# A nanobody against a DUF2555 domain-containing protein

The surface covered by this nanobody (VHH) was formed mainly by two helical stretches and the loop residues beside them, where leucine, isoleucine and tyrosine side chains lay among acidic ones. It belonged to a DUF2555 domain-containing protein from Oscillatoriales, and the sequence used may represent one domain of that protein. All structures and binding effects described here were computed, and none was measured.

Target sequence: MGATTISTRDITSMTEADIEKLAIRLELDDYTDPFEGLNDWHLLRAIAFRRPELVEPYIYLLDLQPYDEG

Starting nanobody: QVQLQESGGGLVQAGSSLRLACAATGSISKINAMGWYRQAPGKQRGMVAIILDGSATGYADSVKGRFTISRDNAKNTVYLQMNSLKPEDTATYYCHAKVYVSYGSRTYYYDYWGQGTQVTVSS

Residues are numbered sequentially along each chain, without an antibody numbering scheme. In the starting model, the binder's CDR2 residues I50, L52 and A56 gathered around target I24, while framework M47 lay against target L28. CDR1 touched target E27 and Y60, and CDR3 reached from E27 across to D63 and L64. Each trial made one mutation in the current lead, the best design up to that point.

## Trial 1: S102->K

Binder S102, in CDR3, had no steady contact with the target. With lysine in its place, the design outperformed the starting nanobody in silico and became the current lead. K102 formed a salt bridge with target D63. Its long, positively charged side chain probably reached a carboxylate that serine was too short to engage.

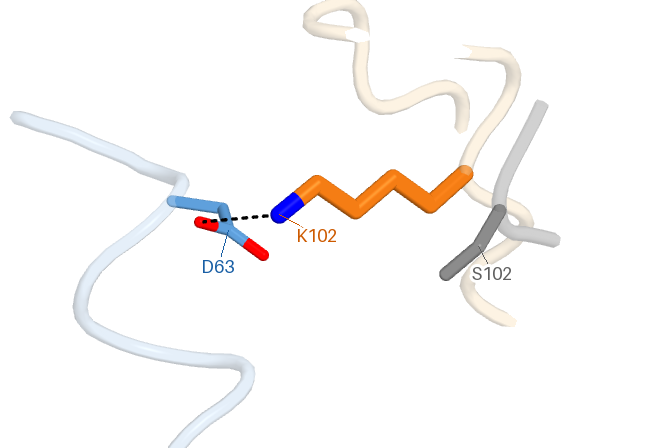
S102->K beside target D63, with the old side chain in gray, the new one in orange and target residues in blue. In every panel, a dashed line is a polar contact in that particular model; only those that persist from model to model count as bonds in the text.

## Trial 2: Y109->I

Further along CDR3, binder Y109 also lacked a persistent target contact. Predicted affinity rose when it became isoleucine, and the mutation was carried forward. I109 settled against target L64, suggesting that a compact, branched hydrocarbon fitted beside this leucine more readily than an aromatic ring did.

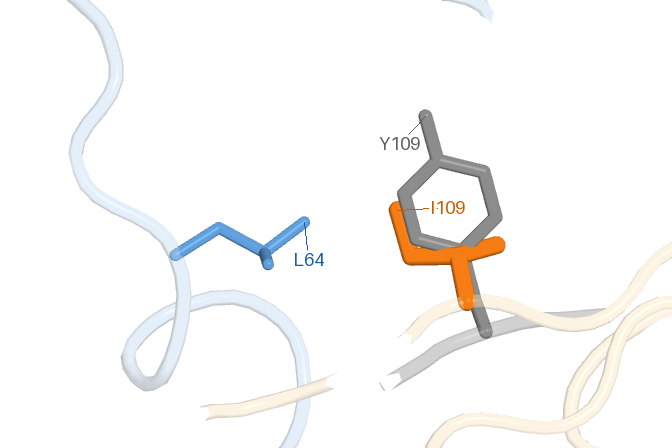
Y109->I with target L64.

## Trial 3: M34->I

Isoleucine next replaced binder M34, a CDR1 residue that did not engage the target. Predicted affinity was essentially unchanged, and the current lead kept methionine. I34 made no steady contact either, so this exchange of hydrophobic side chains apparently had little bearing on the interface.

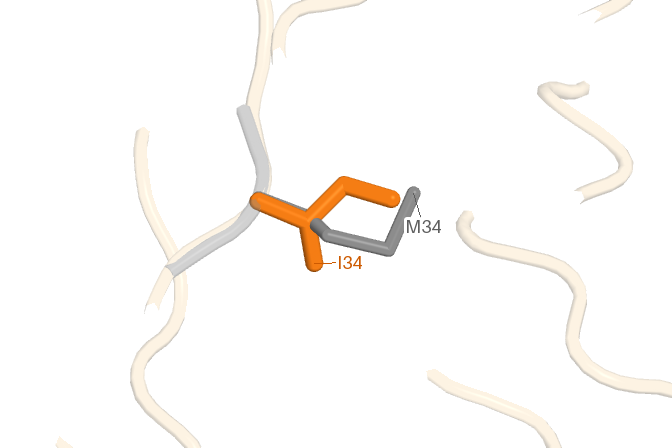
M34->I, with no target residue near enough to be drawn.

## Trial 4: K98->H

Binder K98, in CDR3, formed a salt bridge with target E27 and was changed to histidine. The variant underperformed the current lead in silico and was set aside.

H98 hydrogen-bonded to E27 and rested against both E27 and target L64, but the salt bridge was gone. Binder Y100 also lost its hydrogen bond and packing with E27, and binder A56 lost a backbone hydrogen bond to target Y58. Histidine is shorter than lysine and mostly neutral at physiological pH, which likely made it a poorer partner for the glutamate.

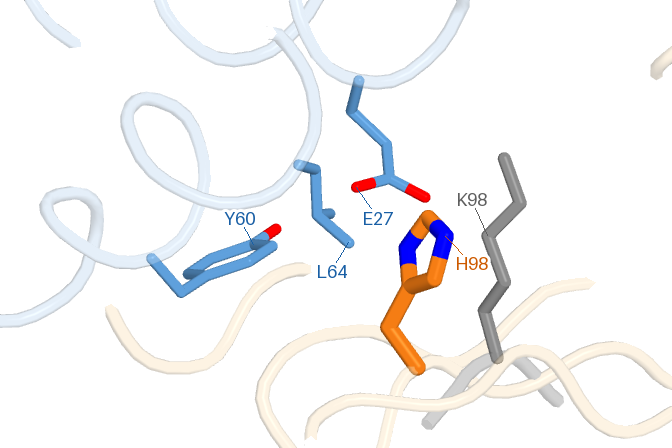
K98->H with target E27, Y60 and L64.

## Trial 5: Y100->I

The CDR3 residue Y100 hydrogen-bonded to target E27 and lay against E27, Y60 and L64. Substituting isoleucine made predicted affinity fall sharply, and tyrosine stayed. I100 touched only Y60, and binder A33 lost its contact with E27. An aliphatic side chain cannot supply that hydrogen bond, and this one seemed too short to span the three target residues.

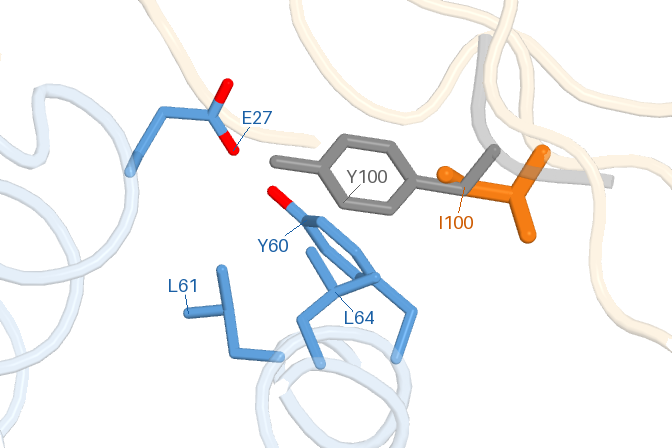
Y100->I with target E27, Y60, L61 and L64.

## Trial 6: N32->Y

In CDR1, binder N32 rested against target Y60. A tyrosine at this position underperformed in silico and was not kept. Y32 still touched Y60 and added a backbone hydrogen bond with it, but binder Y100 no longer packed against target E27, nor binder T107 against target D63. The larger ring may have shifted the seating of CDR3, costing more than the local bond returned.

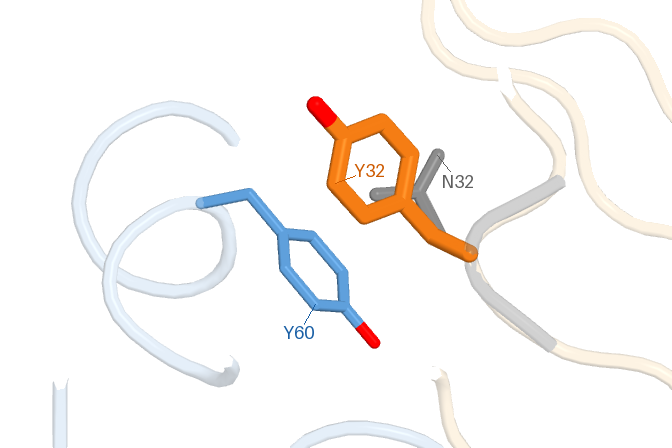
N32->Y with target Y60.

## Trial 7: K102->S

This mutation returned binder K102, which lay against target D63 and formed a salt bridge with it, to the original serine. Predicted affinity fell, so the current lead retained lysine. S102 only grazed D63. The reversal agreed with the first trial and suggested that the charge pair still mattered with I109 present.

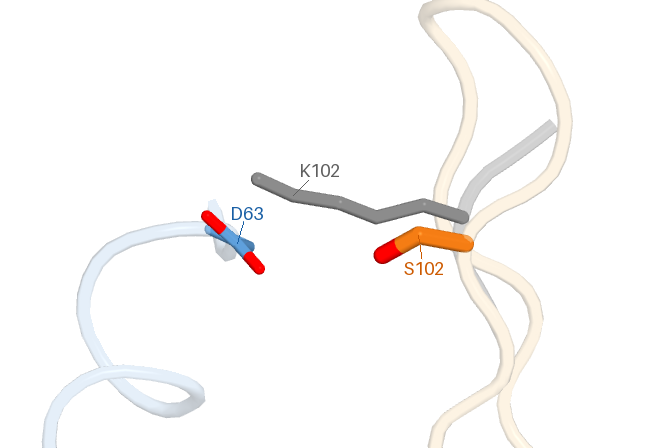
K102->S with target D63.

## Trial 8: N32->D

Binder N32, the neighbor of target Y60, was next changed to aspartate. The design underperformed the current lead by a wide margin in silico and was dropped. No reliable binding pose emerged, so its contacts could not be interpreted. Aspartate is nearly the size of asparagine, which points tentatively to its negative charge as the difficulty on an already acidic surface.

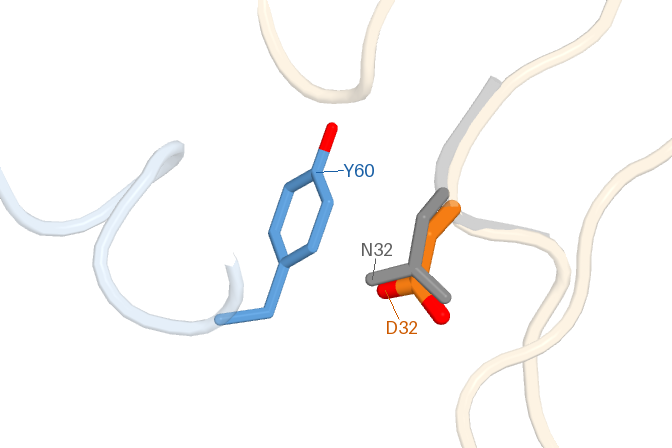
N32->D with target Y60.

## Trial 9: Y100->H

Histidine was tried in place of binder Y100, which hydrogen-bonded to target E27 and contacted E27, Y60 and L64. Predicted affinity rose, and this variant became the current lead.

H100 preserved all of those interactions. Binder K98 also gained packing against E27 and a hydrogen bond to its backbone, a bond seen earlier in the starting model. Unlike isoleucine, histidine retains a flat ring with a hydrogen-bond donor, and its smaller size may have let K98 settle more closely against the same glutamate.

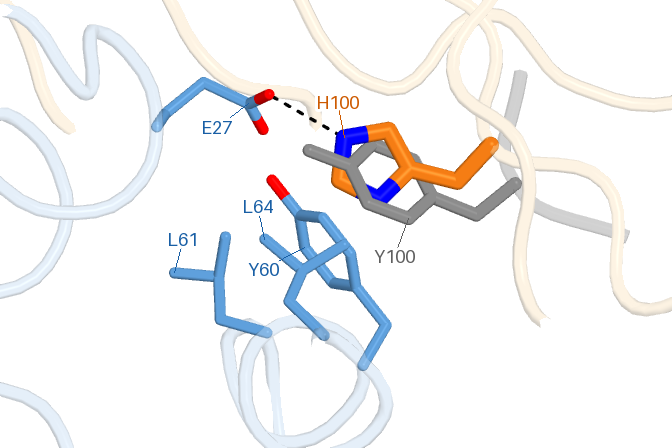
Y100->H with target E27, Y60, L61 and L64.

## Trial 10: H100->T

The new H100, hydrogen-bonded to target E27 and touching E27, Y60 and L64, was then replaced by threonine. In silico, the variant underperformed, and histidine remained.

T100 held no steady target contact. Binder I50 picked up a contact with E27, but binder G54 and A56 lost their backbone hydrogen bonds to target Y58, and K98 lost its bond to the E27 backbone. Polarity alone appeared insufficient: the position seemed to need the reach of a ring as well.

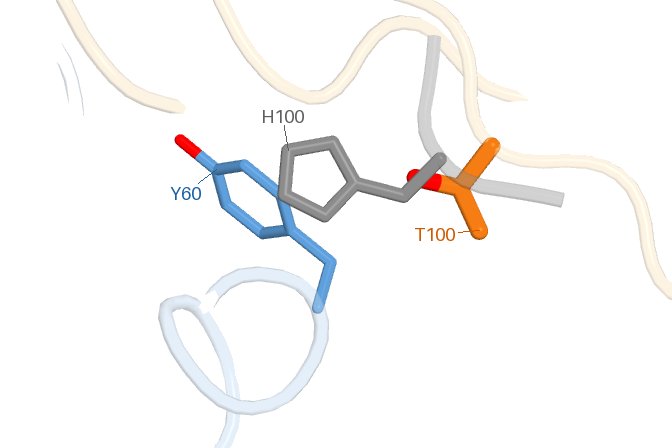
H100->T with target Y60, the old binder superimposed on the new pose.

## Trial 11: L52->V

Binder L52, in CDR2, nestled among target A23, I24, E27 and Y58. Shortening it to valine lowered predicted affinity, and the mutation was discarded.

V52 kept the other contacts but no longer reached A23, and binder A56 lost its backbone hydrogen bond to Y58. New contacts with target Y60, a backbone hydrogen bond from binder N32 and packing by binder D53, did not compensate. Leucine probably filled this part of the surface more completely.

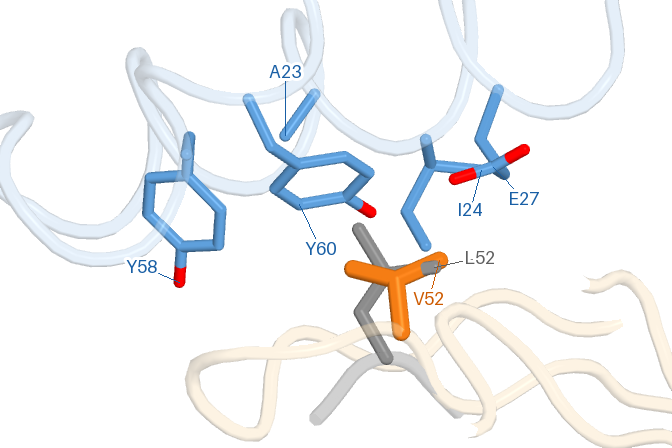
L52->V with target A23, I24, E27, Y58 and Y60.

## Trial 12: K98->R

Binder K98 now engaged target E27 through a salt bridge, packing and a hydrogen bond to its backbone. Arginine performed about equally in silico, so the current lead stayed as it was. R98 retained the salt bridge and hydrogen bond, though not the packing. Set beside the histidine result, this suggested that a long, positively charged side chain was the main requirement.

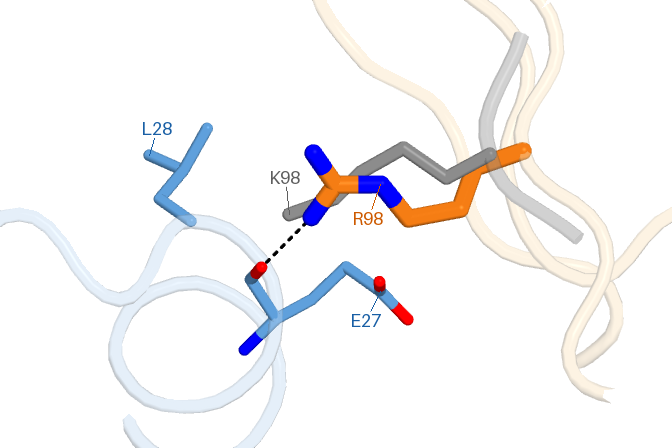
K98->R with target E27 and L28.

## Trial 13: G58->F

Binder G58, in CDR2, only brushed target I24. When phenylalanine replaced it, predicted affinity fell steeply, and the change was rejected. F58 did pack against I24, so the contacts alone did not explain the loss. The ring may have crowded the interface, or the binder may have depended on the backbone freedom of glycine.

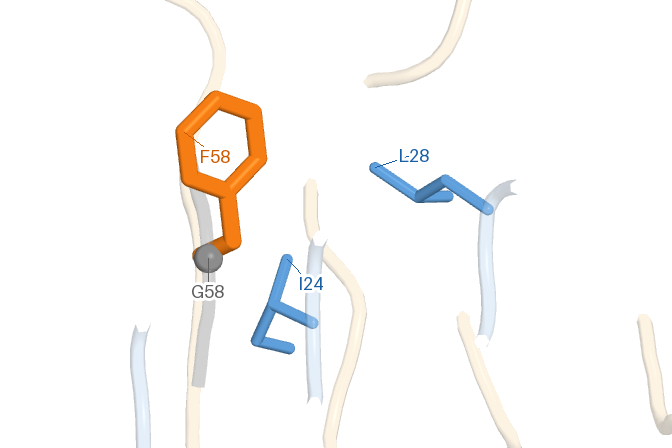
G58->F with target I24 and L28.

## Trial 14: S105->G

The CDR3 residue S105 made only glancing contact with target Q65. Changing it to glycine left predicted affinity about level, and serine was retained. G105 had no lasting target contact, which implied that the marginal touch had contributed little.

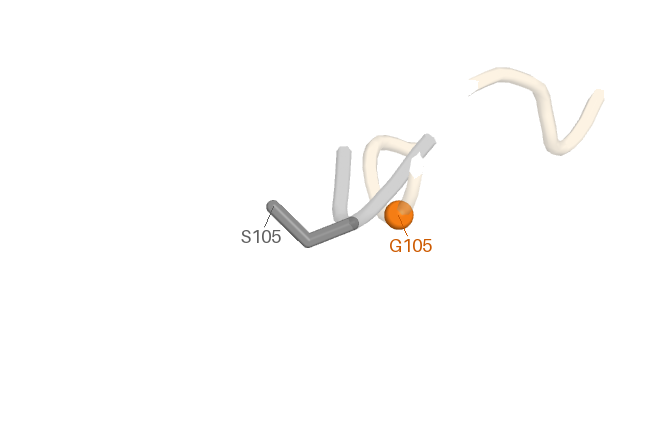
S105->G, with no target residue close enough to be drawn.

## Trial 15: R106->Y

Binder R106, also in CDR3, had no stable partner on the target. A tyrosine there neither outperformed nor underperformed the current lead in silico, and it was not adopted. Y106 likewise stayed clear of the target. Positive charge thus seemed to matter where it met a particular carboxylate, as at positions 98 and 102, and little here.

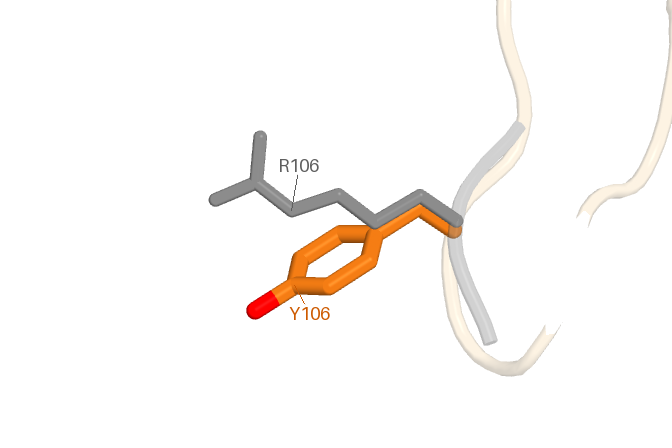
R106->Y, with no target residue within drawing range.

## Trial 16: T107->S

Binder T107 lay against target D63 and L64 and was trimmed to serine. Predicted affinity held roughly steady, and the current lead kept threonine. S107 stayed against D63 and hydrogen-bonded to its backbone, but lost L64. The new bond may have offset the nonpolar contact lost with the methyl group.

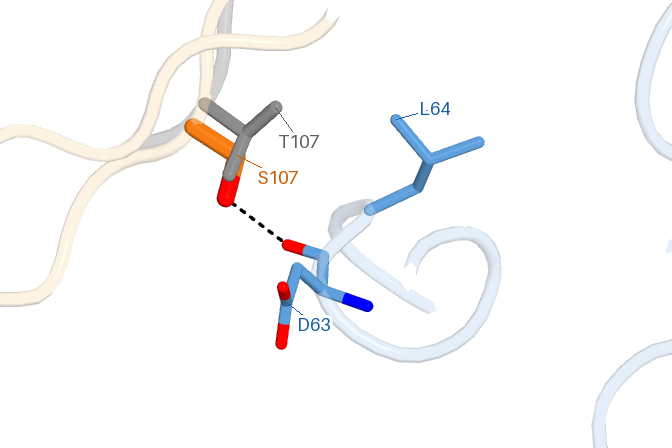
T107->S with target D63 and L64.

## Trial 17: G58->M

Methionine was placed at binder G58, which scarcely touched target I24. This design underperformed in silico, and glycine remained.

M58 packed against I24, but binder K98 lost its salt bridge with target E27 and binder T107 lost its contact with target D63. Added bulk may have nudged the nanobody out of position. The flexibility of methionine could explain why it cost less than phenylalanine.

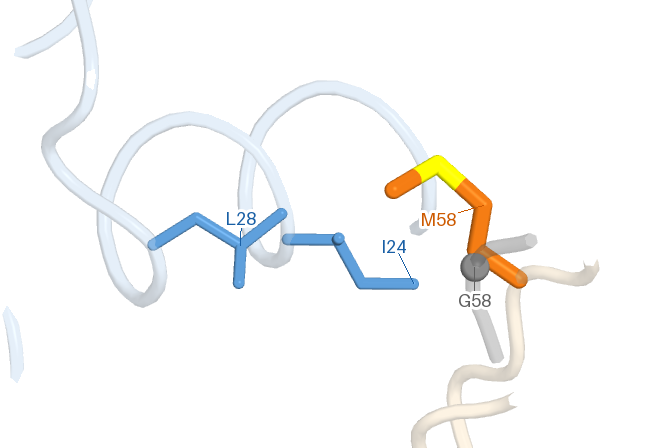
G58->M with target I24 and L28.

## The design carrying S102->K, Y109->I and Y100->H

The best design overall came from trial 9 and carried these three CDR3 mutations. It far outperformed the starting nanobody in silico, although its modelled interface was only moderately confident.

Final nanobody: QVQLQESGGGLVQAGSSLRLACAATGSISKINAMGWYRQAPGKQRGMVAIILDGSATGYADSVKGRFTISRDNAKNTVYLQMNSLKPEDTATYYCHAKVHVKYGSRTYIYDYWGQGTQVTVSS

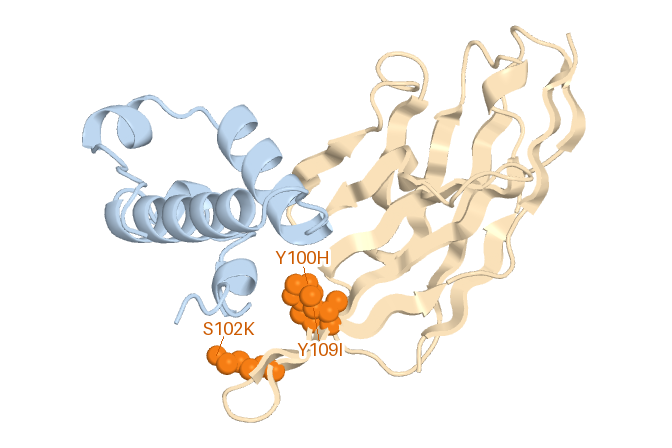
The whole final complex, with the target in pale blue, the binder in pale orange and side chains that differ from the start as orange spheres.

## What this target wants from a binder

The predictions favored a long, positively charged side chain at each of two acidic target residues: lysine or arginine at binder position 98 for E27, and lysine at 102 for D63. Position 100 did best with a ring able to hydrogen-bond to E27 while touching target Y60 and L64, histidine more so than tyrosine.

Nonpolar contacts were favored around these pairs, with isoleucine at binder 109 against target L64 and leucine at 52 among target A23, I24, E27 and Y58. Binder A33, M47, I50, G54 and A56 also lined the modelled interface but were never varied. Position 107 accepted threonine or serine, and the substitutions at 34, 105 and 106 made little difference.

The predictions disfavored histidine at binder 98, short side chains without a ring at 100, smaller residues at 52 and 102, tyrosine and especially aspartate in place of N32, and bulk in place of G58. An added contact was not enough on its own, particularly when it came at the expense of those already made with target E27 and D63.